# Nanobody variants against a bacterial DUF2344 domain-containing protein

The target was a bacterial DUF2344 domain-containing protein.

Target sequence: MLRVRATFKKTGRAKYISHLDLNRCMLRTFRRSGLPIWYTEGFNPHPYYSFALALSLGFESECEILDFNITDDNMSMEEIRDRLNAVMPEGMGIISVAEQVQKITAIAKAEYSFSLSADSPDELLSEVEALIAAPEILIDKKTKKGIKTVDIKPDMEIISCTRSGNSVDIVMRLPAGTLTNYNPTLFCDALKKNGSGMFEAERFVRRAILCEDNSIFR

Starting nanobody, numbered sequentially along the chain: DVQLVESGGGLVQAGGSLRLSCAASGFTINDYYMYWGRQAPGKGREWVSGISPRLSITAYASSVKGRFTISRDNAKNTLYLQMNNLKPEDTALYYCAREIISLGWREYYWGQGTQVTVSS

Computed backbone of the complex, before any changes:
Amino acid sequence: MLRVRATFKKTGRAKYISHLDLNRCMLRTFRRSGLPIWYTEGFNPHPYYSFALALSLGFESECEILDFNITDDNMSMEEIRDRLNAVMPEGMGIISVAEQVQKITAIAKAEYSFSLSADSPDELLSEVEALIAAPEILIDKKTKKGIKTVDIKPDMEIISCTRSGNSVDIVMRLPAGTLTNYNPTLFCDALKKNGSGMFEAERFVRRAILCEDNSIFR
Amino acid sequence: DVQLVESGGGLVQAGGSLRLSCAASGFTINDYYMYWGRQAPGKGREWVSGISPRLSITAYASSVKGRFTISRDNAKNTLYLQMNNLKPEDTALYYCAREIISLGWREYYWGQGTQVTVSS
Repeated sequence: MLRVRATFKKTGRAKYISHLDLNRCMLRTFRRSGLPIWYTEGFNPHPYYSFALALSLGFESECEILDFNITDDNMSMEEIRDRLNAVMPEGMGIISVAEQVQKITAIAKAEYSFSLSADSPDELLSEVEALIAAPEILIDKKTKKGIKTVDIKPDMEIISCTRSGNSVDIVMRLPAGTLTNYNPTLFCDALKKNGSGMFEAERFVRRAILCEDNSIFR
Repeated sequence: DVQLVESGGGLVQAGGSLRLSCAASGFTINDYYMYWGRQAPGKGREWVSGISPRLSITAYASSVKGRFTISRDNAKNTLYLQMNNLKPEDTALYYCAREIISLGWREYYWGQGTQVTVSS
């Protein structure tokens, strides 16, 4: 049995496919591919596959992870990739296929890029820089028990912050995995709370899925 | 054995300038958020300025913005605070800090501080 890890993209119009609909889409994709995917045992068998992380609606990525098992030990990784790609919807595609190396629990962080735009980009950059270098970054988080104020600065790692025309382009790393999964929109929430709020956030992309030591998860 | 040692304080006339230094050991200052804070007699600690790891993104309290400049020298592993146009209300014990992240709490390594006294 091949324990397969596929890296796939979700870009363009596919960024608007919800994670729930993505699960339904992958069931159809596996059935249409003709791949000998391993099925769960019991009274209600279904194809065994799992996503390493959910991707927020409207985000793009070329680093998403899909795990599944193939019962034909002699099938090549290239054939698995090609059969899936023949039936993937527009904006989705398998970039690479390999054997599983690390357990999903090794995922610790994800790296994201996004852009903030405003009519006053100098003021926006000043507000962003003040927020990044402040001693705390407070947001109001909705929980099942109400609204809580949380400091996200300990969990945030800024990789770059650059001005480009009327926009500020940010790359950051945030906790990701089975225990904690933070979204870069938390930074946007903090910027609204602590600044003028006069900006639009766009072009959210997950760039990498990382282990604790910042190596690429595989 | 994280250690922060401030120096450069003293007595200065209003309108004068001082440069504070914070020599760090036991860690690389470029890898952490670093801060200057101050405490005037009978008052709580006040954040003065901060600088981000690697990118050198800076921020200042409104009371010092335009007069104070935070910087670092990675080769000397030293944090600086250039203080210009000093005012009597800037009189305080100045200390540098490195952020510690521990179990749901934000904590800091603090230096012992250097006294700045501004006479009118």

Every structure and outcome here came from a computed prediction, not from a measurement at the bench.

## CDR3 and CDR2

The first step was R106F, in CDR3. The binder's Arg106 formed a salt bridge with target Asp151, hydrogen-bonded to the backbone of Pro135 and lay against Lys153 and Pro154. Computed binding went down sharply. The variant could not be placed reliably, but a phenyl ring can make neither polar interaction, which probably accounted for the loss.

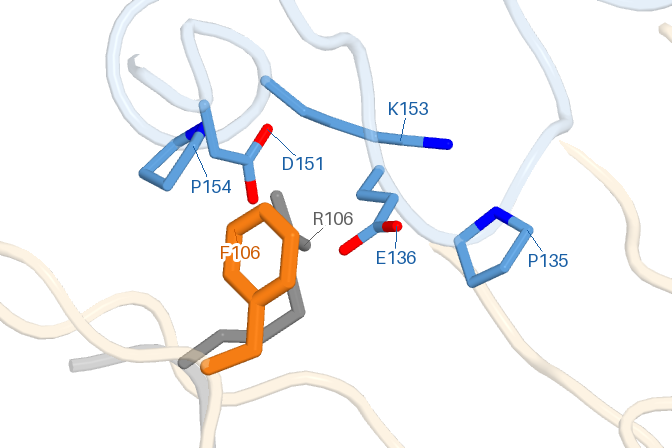
R106F laid onto the earlier pose, with the old side chain gray, the new one orange, and target Pro135, Glu136, Asp151, Lys153 and Pro154 blue. Here and below, any dashes link polar atoms that lie close in one sampled model; the discussion ignores those that don't recur across predictions.

In CDR2, I57G removed a side chain that rested on Glu129 and Ile132 in a target helix. This was a far poorer predicted binder, with no dependable pose. Glycine presumably left that patch uncovered and may also have loosened the loop.

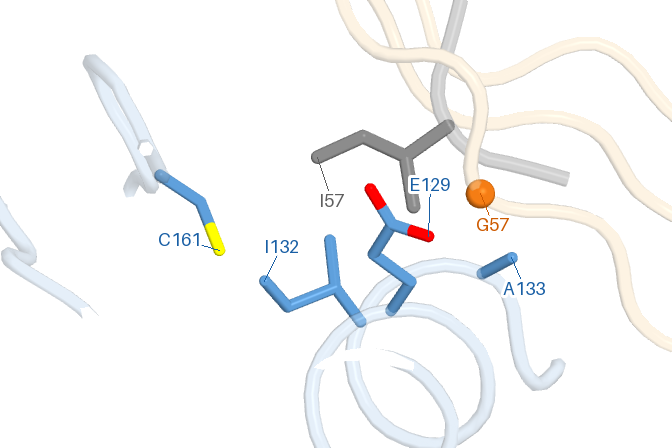
I57G beside target Glu129, Ile132, Ala133 and Cys161.

R54K exchanged one positive residue for another at a CDR2 position that only grazed target Glu157. Computed binding was essentially unchanged, and the starting design remained the parent sequence. The lysine found no lasting partner, suggesting that this peripheral site cared little which base it carried.

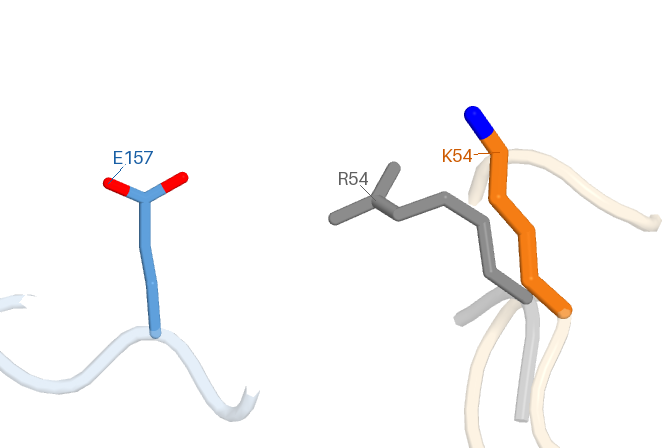
R54K near target Glu157.

Next, L103R put a charge on CDR3 where leucine had made no consistent contact with the target. The calculation favored the replacement, and it entered the parent sequence. Arg103 had no stable partner either, so the contacts did not explain the gain, although longer-range attraction to target Glu212 was a possibility.

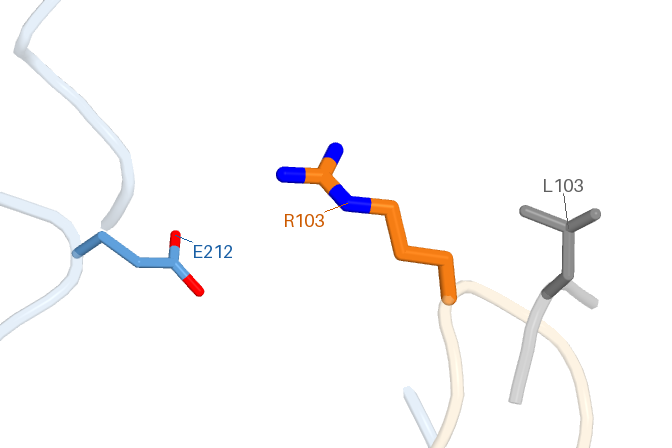
L103R near target Glu212, with the old binder laid onto the new pose.

## Around target Ile132 and Lys153

Y33V shortened a CDR1 residue whose ring lay against target Lys153. The variant was expected to be a much weaker binder, and its position on the target was uncertain. A tyrosine ring offers a broad face to the hydrocarbon stem of lysine, and valine was probably too short to do the same.

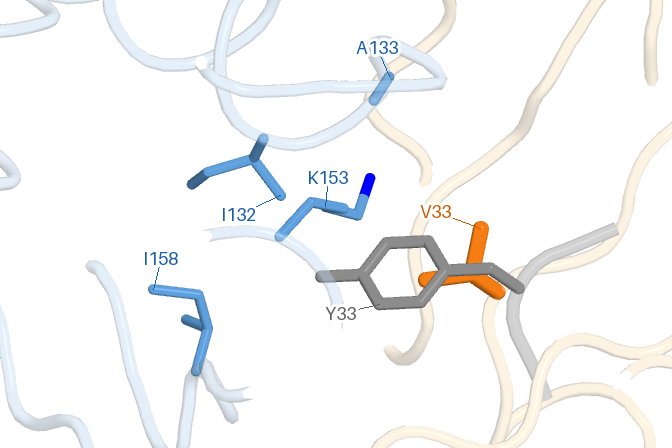
Y33V with target Ile132, Ala133, Lys153 and Ile158.

The following step, I57Y, placed an aromatic ring where the binder's isoleucine met target Glu129 and Ile132. The calculation strongly disfavored it and gave no trustworthy pose. With both glycine and tyrosine faring badly, this spot on the helix seemed to suit a hydrophobic side chain of intermediate size.

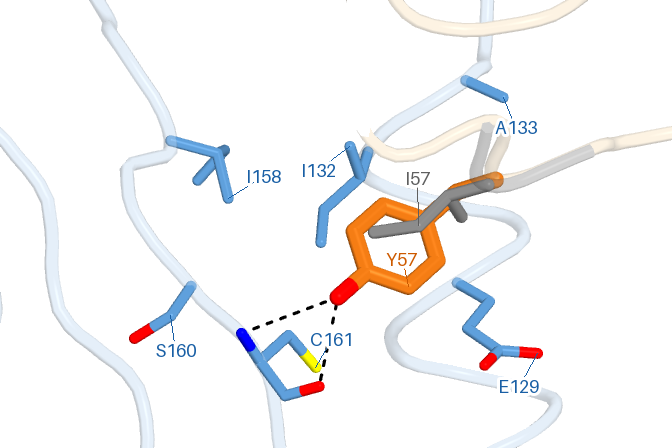
I57Y among target Glu129, Ile132, Ala133, Ile158, Ser160 and Cys161.

## CDR3 at target Asp151 and Pro154

R106K altered the binder arginine that, in the current parent sequence, lay against target Glu136 and Asp151 and formed salt bridges with both. Computed binding went up, and the replacement was carried forward. Lys106 kept the bridge to Asp151, hydrogen-bonded to the backbone of target Pro135 and touched Pro154. Taken with the phenylalanine result, this suggested that positive charge mattered and that lysine's compact tip fitted better than the wide guanidinium group.

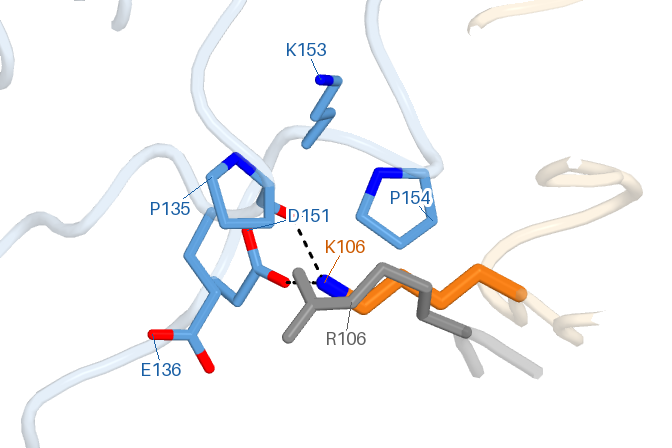
R106K with target Pro135, Glu136, Asp151, Lys153 and Pro154.

I101Y enlarged a CDR3 side chain that sat on target Pro154. The result was a much poorer predicted binder. Tyr101 still reached the proline, but the binder's framework Trp47 lost its contact with target Ala134. The wide, rigid ring may have shifted how the whole nanobody was seated.

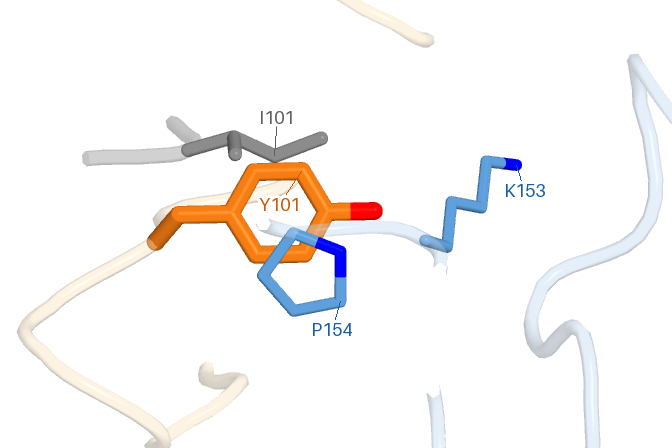
I101Y beside target Lys153 and Pro154.

I101N exchanged the same isoleucine on target Pro154 for a small polar residue. Computed binding went down, though less than with tyrosine. Asn101 made no persistent contact, and the binder's Lys106 left Pro154 while gaining a salt bridge to target Glu136. That extra ion pair apparently did not make up for uncovering the proline.

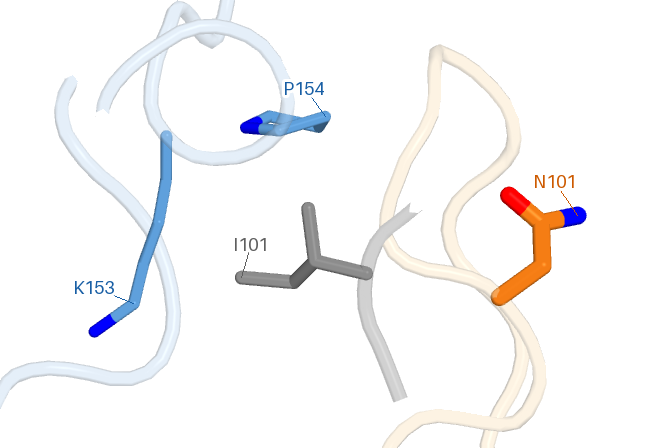
I101N beside target Lys153 and Pro154.

## The partners of target Lys153

In CDR1, Y35K replaced a tyrosine that leaned on target Pro135 and hydrogen-bonded to Lys153. It was heavily disfavored by the calculation, and no convincing complex emerged. Likely causes were the loss of the ring against the proline and repulsion between the new lysine and the target's own.

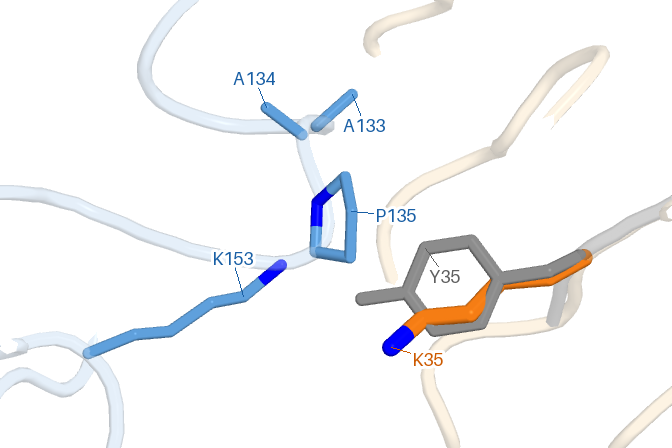
Y35K laid onto the earlier pose, with target Ala133, Ala134, Pro135 and Lys153.

E99D trimmed one methylene from a CDR3 glutamate that formed a salt bridge with target Lys153. The variant was expected to be a weaker binder. Asp99 carried the same charge but no longer held on to the target, so reach seemed to be what it lacked.

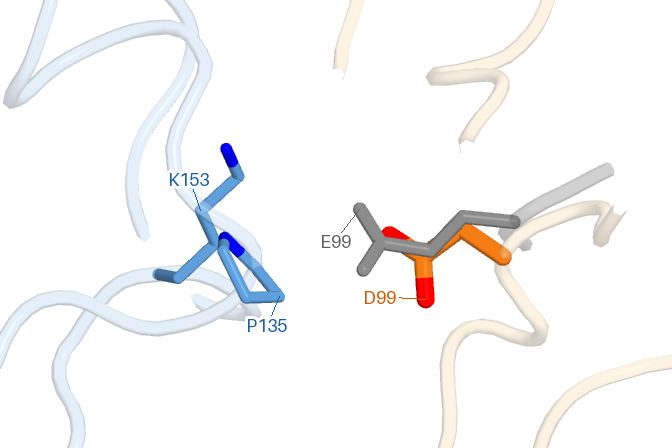
E99D with target Pro135 and Lys153.

## Along the CDR3 loop

R103P replaced the binder's Arg103, which still had no regular partner on the target. Computed binding went down. Pro103 had none either, while binder Tyr35 lost its hydrogen bond to target Lys153 and binder Ile101 came off Pro154. Proline restricts the backbone, so it may have reshaped the loop and disturbed contacts some distance away.

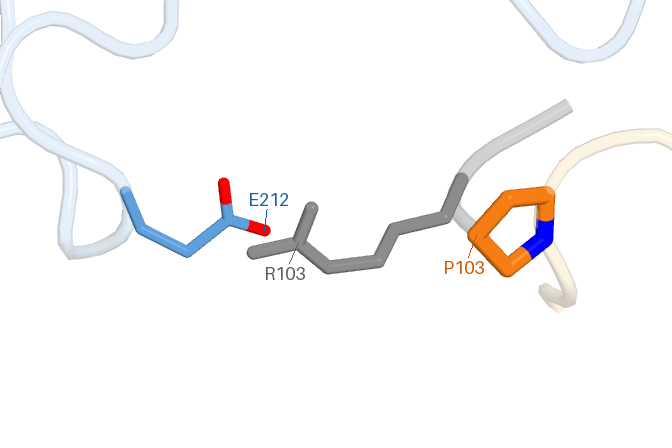
R103P near target Glu212.

K106I put a branched hydrocarbon in place of the lysine that engaged target Asp151, Pro154 and the Pro135 backbone. This gave a far poorer predicted binder that could not be positioned with confidence. As with phenylalanine, nonpolar bulk appeared to be no substitute for a charged hydrogen-bond donor.

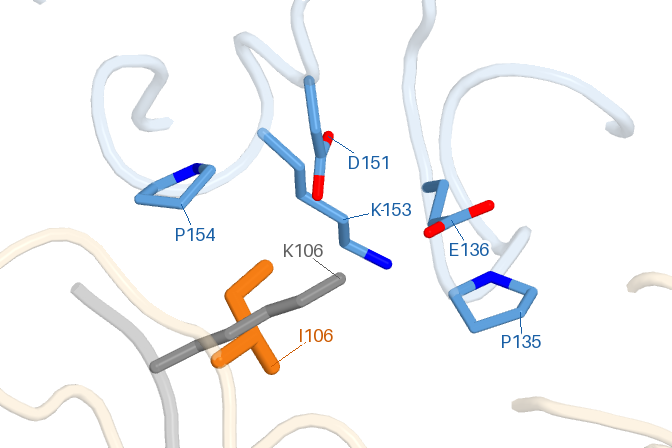
K106I laid onto the earlier pose, with target Pro135, Glu136, Asp151, Lys153 and Pro154.

Y108G removed a binder ring that only brushed target Pro135. Computed binding went down steeply. Gly108 made no lasting contact, and the interface rearranged. The hydrogen bonds from binder Tyr35 to target Lys153 and from binder Lys106 to the Pro135 backbone disappeared, as did the contact of binder Ile101 with Pro154. Instead, binder Tyr33 hydrogen-bonded to the target's Ile132 backbone, binder Ser102 bonded to Asp155, and binder Trp105 settled on Pro135. The tyrosine may therefore have supported the shape of CDR3, which a flexible glycine would do poorly.

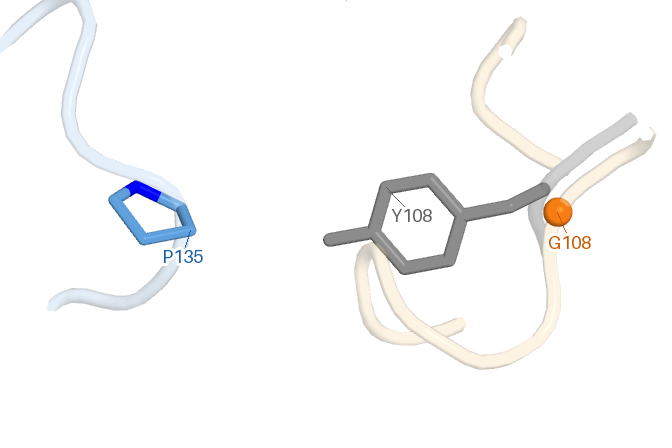
Y108G beside target Pro135.

I101R introduced a long, positive side chain where the binder's isoleucine rested on target Pro154. This was a better predicted binder and became the parent sequence. Arg101 lay along target Lys153 and Pro154 and hydrogen-bonded to the backbones of Lys153 and Met156. Binder Arg103 now touched target Pro175, and the backbone of binder Gly104 bonded to Asp155, although binder Lys106 gave up its bond to Pro135. Arginine probably suited the site because its flexible stem covered the proline while its tip reached backbone carbonyls, a combination that neither tyrosine nor asparagine had provided.

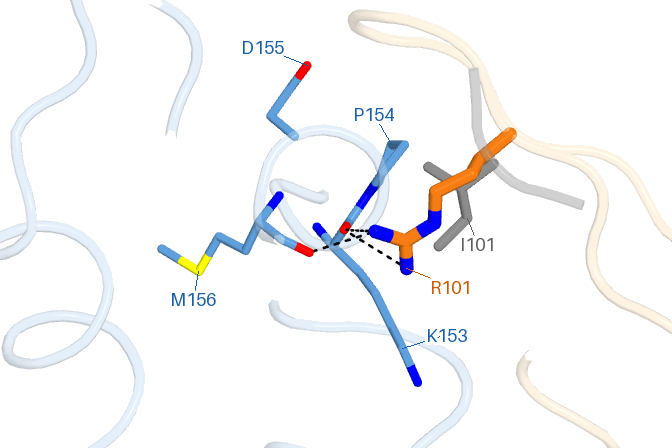
I101R with target Lys153, Pro154, Asp155 and Met156.

R101D shortened that side chain and reversed its charge where it met target Lys153, Pro154 and Met156. The calculation disfavored this step by a wide margin. Asp101 did not engage the target consistently, and binder Arg103 lost both its contact with Pro175 and a salt bridge to target Glu212. A carboxylate cannot donate hydrogen bonds to carbonyls, and losing that anchor plausibly released the neighboring part of the loop.

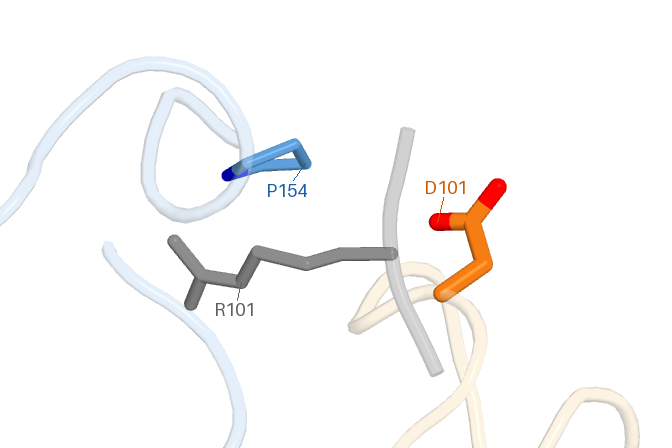
R101D near target Pro154, with the old binder laid onto the new pose.

## The interface as a whole

The best variant of the series carried I101R, L103R and R106K, all in CDR3. It was expected to be a much stronger binder than the starting design, and its interface was predicted with confidence.

Final sequence: DVQLVESGGGLVQAGGSLRLSCAASGFTINDYYMYWGRQAPGKGREWVSGISPRLSITAYASSVKGRFTISRDNAKNTLYLQMNNLKPEDTALYYCAREIRSRGWKEYYWGQGTQVTVSS

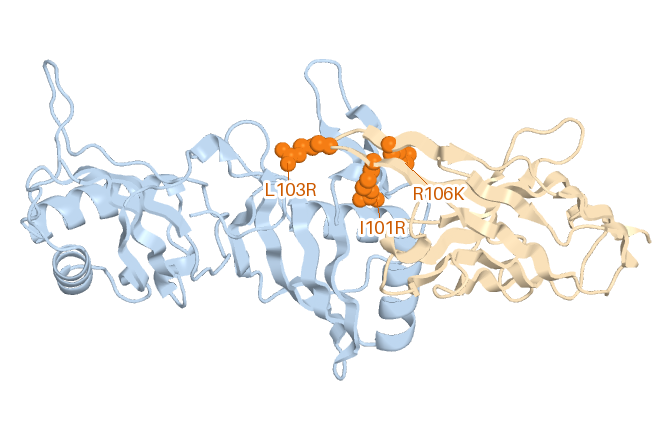
The final complex, with the target pale blue, the binder pale orange and the side chains from I101R, L103R and R106K as orange spheres.

The predictions favored a binder that surrounded target Lys153 and Pro154 while covering the stretch from Glu129 to Pro135. In the binder's CDR3, that meant arginine at 101 to span the proline and reach the target backbone, a positive residue at 106, preferably lysine, for Asp151, and the full length of glutamate at 99 for Lys153. Arginine was also preferred at 103, where in the final model it reached target Glu212, Pro175 and the Ala108 backbone. The binder's own Tyr108, which there hydrogen-bonded to the target's Pro135 backbone, was strongly preferred to glycine.

Elsewhere on the binder, the calculation favored tyrosines at 33 and 35 and a medium-sized aliphatic residue at 57. Trp47, Leu55 and Ala59 supplied further packing but were never varied. The replacements to avoid, on these predictions, were nonpolar residues at 106, short polar, acidic or aromatic residues at 101, glycine or a large ring at 57, proline at 103, a shorter acid at 99, and removal of the rings at 33, 35 or 108.